Researcher: An isoleucine sits among charged side chains on a helix of our target, a DNA-binding MarR family transcriptional regulator from Bacillota.

Target sequence: MDDIHNSIGYLLNISARLIKRNLDLKLIEFDITTSQWAILKLLSVELTLTQAQIAEKLNSDRATCGSVIDRLTNKKLVLKRMNTADRRAFDISLSQKGIDIVESLTKLASETNKQALQGISECDIETLYKVLHQIANNLEDKTWIGK

Starting minibinder, 94 residues: SEAEERVRELMKELIVYIRHYDENKDEEAREEAKQVAEQFKEAAEELMKSGASAASISKASQAFELIEELVPELNKDEPKFEEFKERLMEIYQQ

This is the structural model for those sequences.
Amino acid sequence: MDDIHNSIGYLLNISARLIKRNLDLKLIEFDITTSQWAILKLLSVELTLTQAQIAEKLNSDRATCGSVIDRLTNKKLVLKRMNTADRRAFDISLSQKGIDIVESLTKLASETNKQALQGISECDIETLYKVLHQIANNLEDKTWIGK
Amino acid sequence: SEAEERVRELMKELIVYIRHYDENKDEEAREEAKQVAEQFKEAAEELMKSGASAASISKASQAFELIEELVPELNKDEPKFEEFKERLMEIYQQ
């Protein structure tokens, strides 16, 4: 049979799908979806963002992003406060409960990455990261913001 | 028990696979969901025969009925899983 299973696109796709599945199986124990995790992680780094900024940074439509934020608010993982400069906008930040969960989930994400890399030498891991970064750089739209 | 853990793991897998399909239209995840749904039904029947607690049987029975509704949806050209994802998660967290 041909070498479709050795194409770079196939290998990257299957690897990414398997890593994501492994992480999602861990996240479900905390009742957190991948979409919710992305927002929580973003807020752990950026601290406070508007809903529009979150949607932009995650390349998500505003309605979908708003729904996810509302679910996180109902779980008391994020705080939604009226923006003092624009009363039609809301500032989104982590609650204390949200901060605590991000710490736990970050450890789970690190464990997932370690599982995926098990049995691979440090030298090969360094090469892997270098190659993946180069591939992304070769294909990146130069107008992309949010790096 | 092992029977309770098996049922719990299969519910978790099913939820993850239908979420993957919704996010990426991952047809492999949809096929895996079909297989897990059948494995769940078998595991739930074994749990009910095992003398498990009434709470465990009630939870498994609720999930079984919902998964029976899910199976035809998994076979549609344009399946809609939003309600199933929410209801399965509610049962899982009981």

Modeller: The structures and binding effects here are all computed, so experiments could show something different.

Researcher: Does glutamate in place of His20, on the binder's first helix, give better affinity than the start?

Modeller: Yes, better predicted affinity, making this the current lead. The start has no reliable placement, whereas Glu20 forms a salt bridge with target Arg21. In this setting, that attraction may outweigh repulsion from target Asp24.

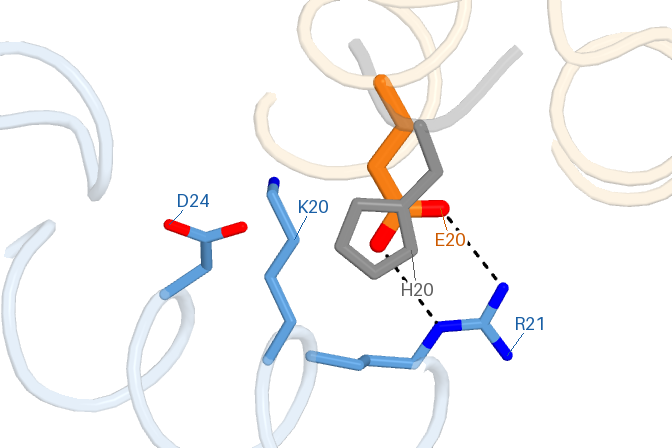
Glutamate in place of His20, with the old side chain gray, the new one orange, and target Lys20, Arg21 and Asp24 blue. The close-ups each come from a single predicted structure, whose polar contacts are dashed; the text counts only contacts that most of the models share.

Researcher: Would threonine in place of Asn24 bind more weakly than the current lead, or more strongly?

Modeller: Probably neither; the predictions are roughly equal. Neither small polar residue keeps hold of the target from this first-helix position, and Asn24 stays.

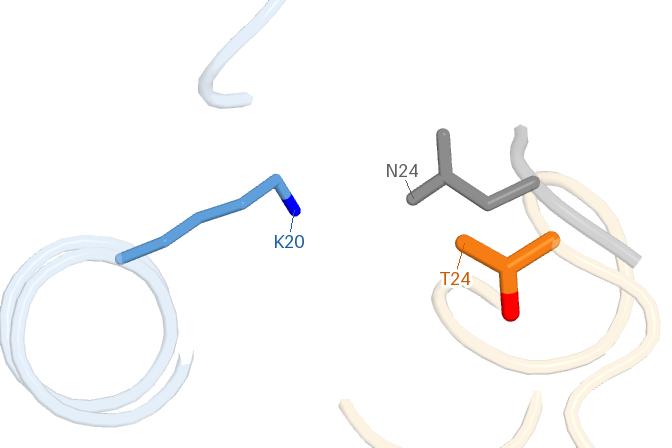
Threonine in place of Asn24, with target Lys20.

Researcher: True or false: tyrosines in place of Ile15 and Glu32 would favor binding.

Modeller: False; they strongly disfavor predicted binding. Ile15 rests against target Ile28, and Glu32, on the second helix, pairs with target Arg21. The variant cannot be placed confidently; either added bulk or lost charge could be responsible.

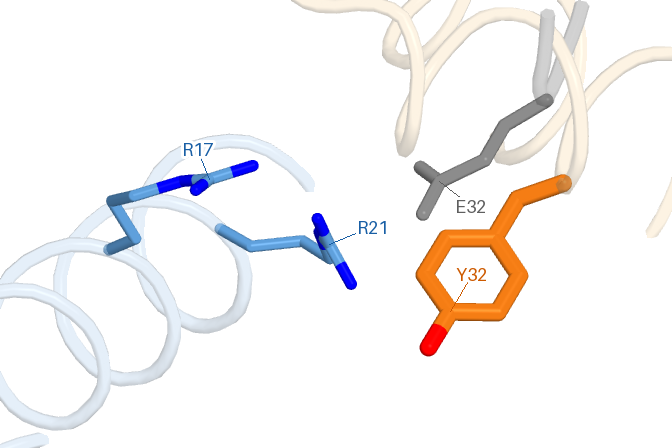
Tyrosine in place of Glu32, with target Arg17 and Arg21.

Researcher: Would tyrosine in place of Glu32, with leucine in place of Met89, outperform the current lead?

Modeller: No, it is predicted to underperform badly. Met89, on the fourth helix, lies against target Ile28 and Asp31. Branched leucine may fit less well, but Glu32's charge also goes, and no dependable pose emerges.

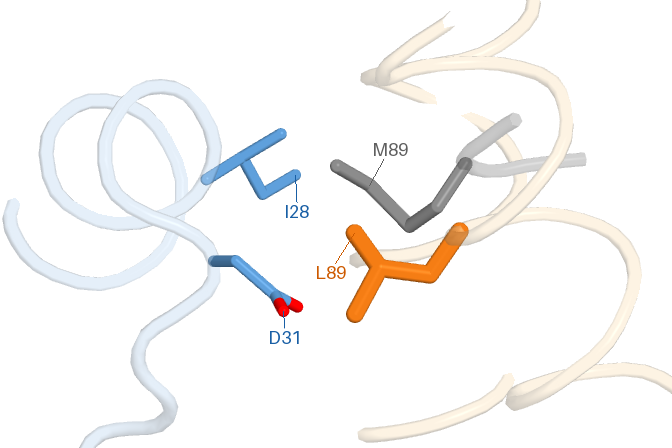
Leucine in place of Met89, with target Ile28 and Asp31.

Researcher: How does lysine in place of Met89, alone, alter recognition?

Modeller: Modelled recognition worsens sharply, and the placement becomes uncertain. Methionine's nonpolar side chain probably suits target Ile28 better than a charged one, even with target Asp31 nearby.

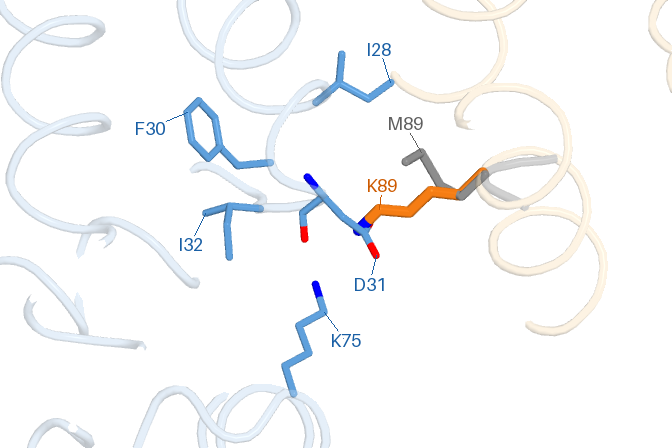
Lysine in place of Met89, laid onto the earlier pose, with target Ile28, Phe30, Asp31, Ile32 and Lys75.

Researcher: Do alanine in place of Val16 and aspartate in place of Glu82 improve affinity?

Modeller: No, predicted affinity is far poorer, with no trustworthy pose. In the current lead, Val16 on the first helix meets target Asp24 and Leu25, while Glu82 on the fourth bridges to target Arg71. Both changes shorten a side chain, and this step cannot separate them.

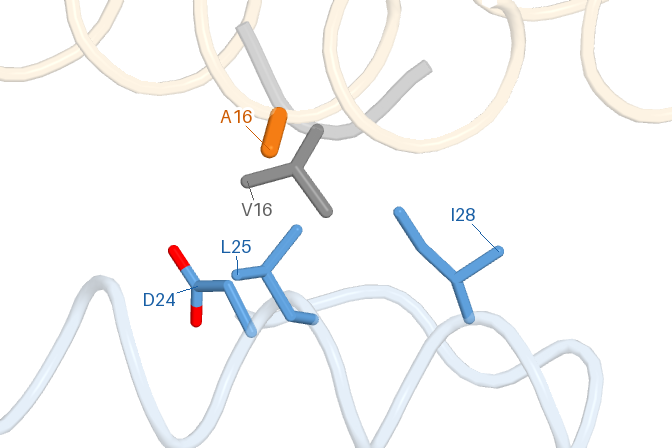
Alanine in place of Val16, with target Asp24, Leu25 and Ile28.

Researcher: Would glycine in place of Tyr92 make binding weaker or stronger?

Modeller: Much weaker, by prediction. Tyr92 lies against target Glu29 and hydrogen-bonds to it. Glycine offers neither ring nor hydroxyl and may loosen the fourth helix; the binder's position is left unresolved.

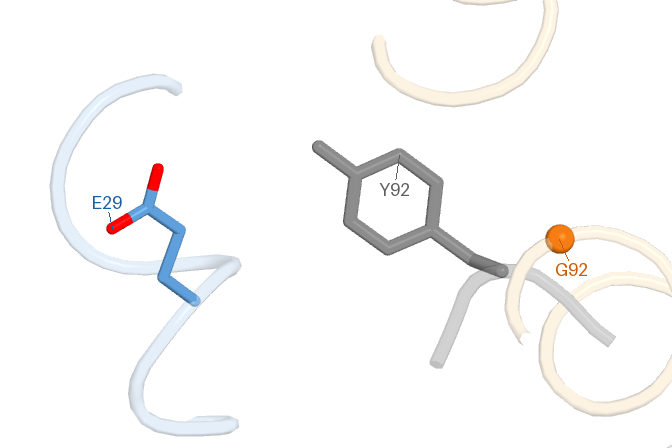
Glycine in place of Tyr92, with target Glu29.

Researcher: True or false: leucine in place of Glu23 and lysine in place of Glu82 would favor binding.

Modeller: False; computed binding falls steeply, without a credible pose. Glu23, on the first helix, pairs with target Lys20, and Glu82 with target Arg71. Removing one charge and reversing the other plausibly suits these basic partners poorly.

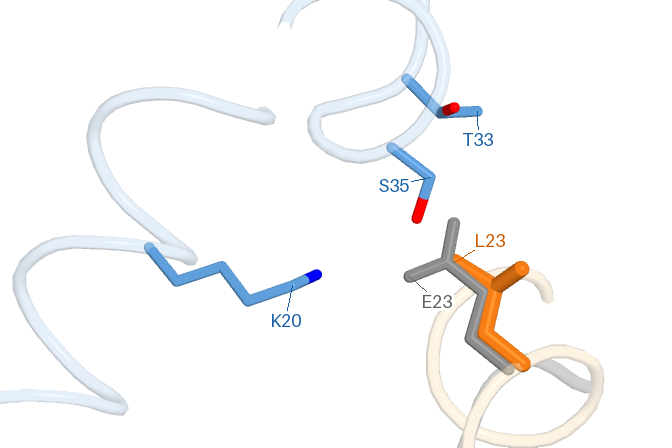
Leucine in place of Glu23, laid onto the earlier pose, with target Lys20, Thr33 and Ser35.

Researcher: Would glutamate in place of Asn24, with aspartate in place of Glu82, outperform the current lead?

Modeller: Yes, it is expected to, and both changes carry forward. Unlike Asn24, Glu24 leans against target Lys20 and forms a salt bridge, while binder Val16 gains contact with target Ile28. These gains may offset Asp82 letting go of target Arg71. Aspartate being tolerated here also casts suspicion on the earlier Ala16.

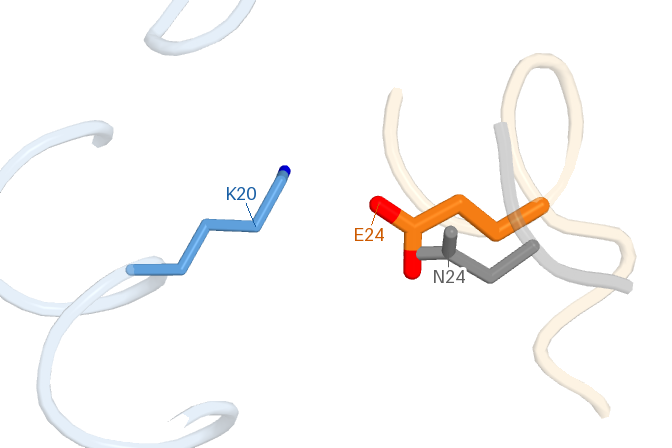
Glutamate in place of Asn24, with target Lys20.

Researcher: How do histidine in place of Glu20 and arginine in place of Lys85 alter recognition?

Modeller: Predicted recognition worsens greatly. Glu20's bridge to target Arg21 gives way to His20 touching target Lys20 and hydrogen-bonding to target Asp24. Binder Met89 also loses target Asp31. Neither residue at 85, on the fourth helix, makes steady contact, but that does not clear arginine of blame.

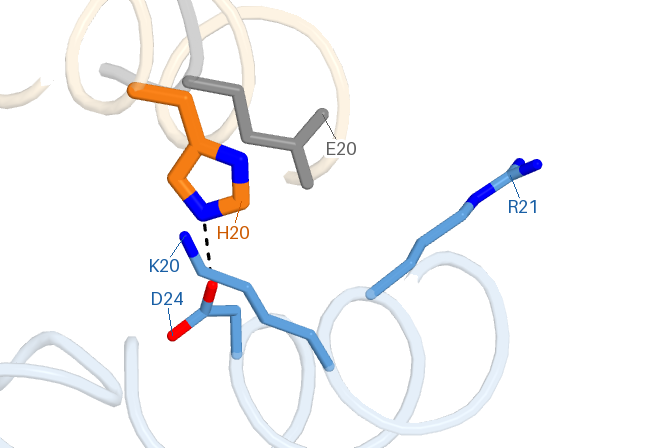
Histidine in place of Glu20, with target Lys20, Arg21 and Asp24.

Researcher: Do leucine in place of Glu23 and glutamine in place of Glu24 give better affinity?

Modeller: No, much poorer computed affinity. In the current lead, Glu23 only grazes target Thr33 and Ser35, while Glu24 pairs with target Lys20. The variant has no convincing placement, perhaps because this polar patch favors acidic partners.

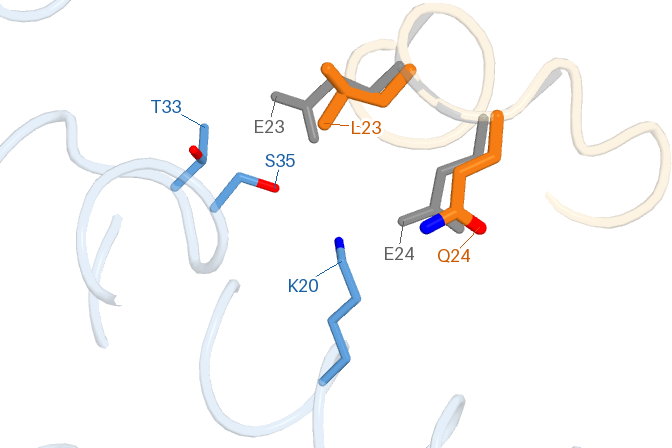
Leucine in place of Glu23 and glutamine in place of Glu24, laid onto the earlier pose, with target Lys20, Thr33 and Ser35.

Researcher: Would glutamine in place of Glu28 and alanine in place of Lys85 make binding weaker or stronger?

Modeller: Stronger, the predictions suggest, so this becomes the current lead. On the second helix, Gln28 still touches target Arg17 but loses Glu28's salt bridge. Position 85 remains without steady contact, and binder Arg19 approaches the like-charged target Lys75. The contacts do not explain the gain.

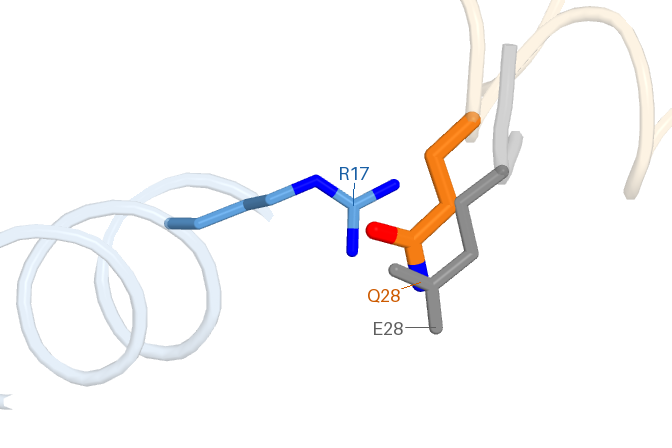
Glutamine in place of Glu28, with target Arg17.

Researcher: True or false: phenylalanine in place of Arg19 and aspartate in place of Glu20 would favor binding.

Modeller: False; they heavily disfavor modelled binding. On the first helix, Phe19 keeps contact with target Thr33 and reaches target Arg71, but forfeits Arg19's bridge to target Asp31. Asp20 pairs with target Lys20 instead of Arg21, still near target Asp24. The lost pairings may matter more than gains elsewhere, such as binder Lys12 bridging to target Glu29.

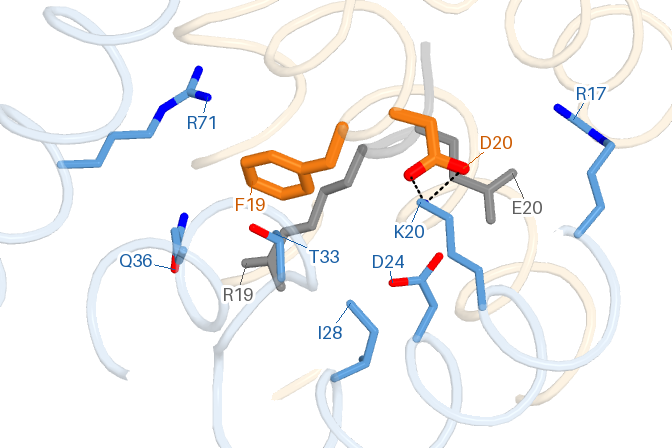
Phenylalanine in place of Arg19 and aspartate in place of Glu20, with target residues including Lys20, Asp24, Thr33 and Arg71.

Researcher: Would histidine in place of Glu20, with valine in place of Phe81, outperform the current lead?

Modeller: Yes, it is predicted to, and both changes are kept. His20 rests on target Lys20, giving up the bridge to target Arg21 and the repulsion from target Asp24. Loop position 81 has no lasting contact either way. Binder Tyr17 and Gln28 gain hydrogen bonds to target Arg21 and Arg17 respectively, though some other contacts lapse. Histidine featured in poorer designs earlier, so its effect seems to depend on context, and neither change earns sole credit.

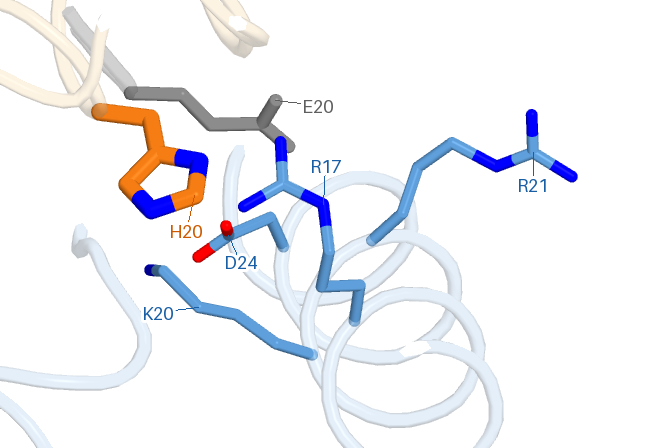
Histidine in place of Glu20, with target Arg17, Lys20, Arg21 and Asp24.

Researcher: How do aspartates in place of Glu23 and Glu32 alter recognition?

Modeller: Computed recognition is far worse. Asp23 retains hydrogen bonds to target Thr33 and Ser35 but loses target Val68; it bridges to target Arg71, which binder Asp82 releases. Glu32 only brushes target Arg17, whereas Asp32 pairs with target Arg21. Binder Gln28 loses its hydrogen bond. Shorter acids may disturb the network, though these mixed exchanges hardly explain so large a drop.

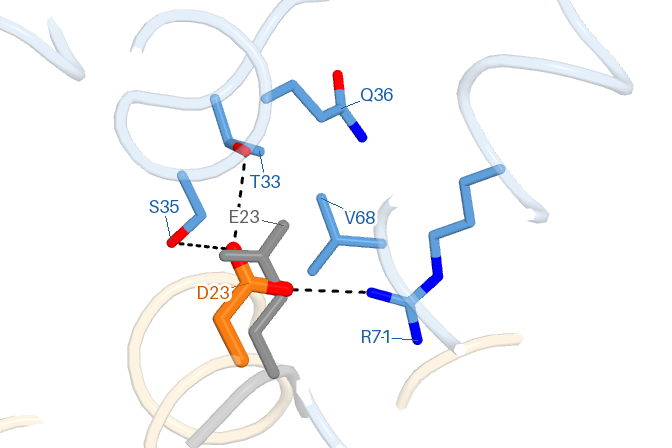
Aspartate in place of Glu23, with target Thr33, Ser35, Gln36, Val68 and Arg71.

Researcher: Do alanine in place of Val16 and proline in place of Arg19 improve affinity?

Modeller: No, expected affinity is far poorer. Ala16 still meets target Asp24 and Leu25, but Pro19 loses arginine's hold on target Asp31 and Thr33. The pose shifts, and binder Asp22 parts from target Arg71. Proline may distort the first helix, although alanine could contribute.

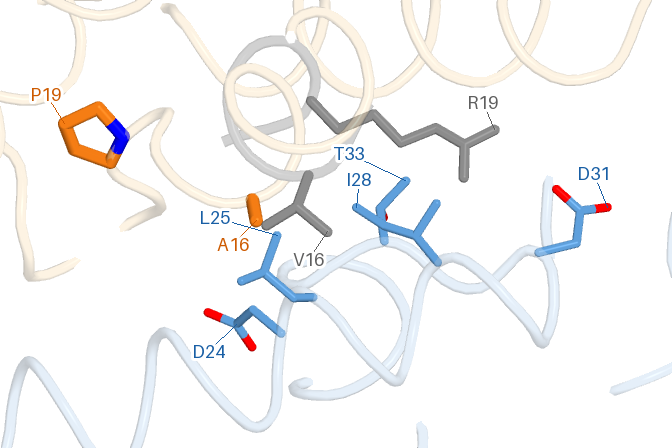
Alanine in place of Val16 and proline in place of Arg19, with target Asp24, Leu25, Ile28, Asp31 and Thr33.

Researcher: Which design ranks best overall?

Modeller: The one carrying Glu24, Gln28, Val81, Asp82 and Ala85, with His20 as at the start. Its predicted binding is far better than the starting design's, and its interface is confidently modelled.

Final sequence: SEAEERVRELMKELIVYIRHYDEEKDEQAREEAKQVAEQFKEAAEELMKSGASAASISKASQAFELIEELVPELNKDEPKVDEFAERLMEIYQQ

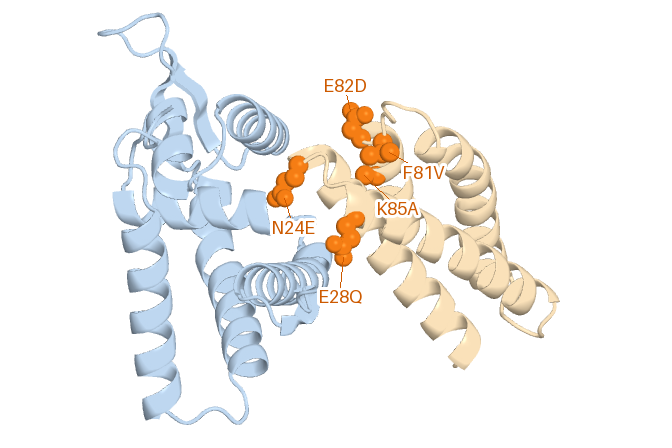
The final complex, with the target pale blue, the binder pale orange, and side chains differing from the start as orange spheres.

Researcher: What does this target want from a binder?

Modeller: The predictions favor nonpolar side chains around target Ile28 and Leu25, supplied by binder Ile15, Val16 and Met89, with Tyr92's ring and hydroxyl against target Glu29. Complementary charges surround them: binder Lys12 with target Glu29, binder Arg19 with target Asp31, binder Asp26 with target Arg17, and binder Asp22 and Asp82 with target Arg71 in the final pose. Binder Glu23 spans target Thr33, Ser35 and Val68, while binder Tyr17 and Gln28 hydrogen-bond to the target's arginines.

The clearest things to avoid are lysine at binder position 89 and glycine at 92. Paired changes also argue, less directly, against tyrosine at 15 or 32, shrinking Val16, and replacing Arg19 or Glu23. Position 20 is best judged alongside the rest of the sequence.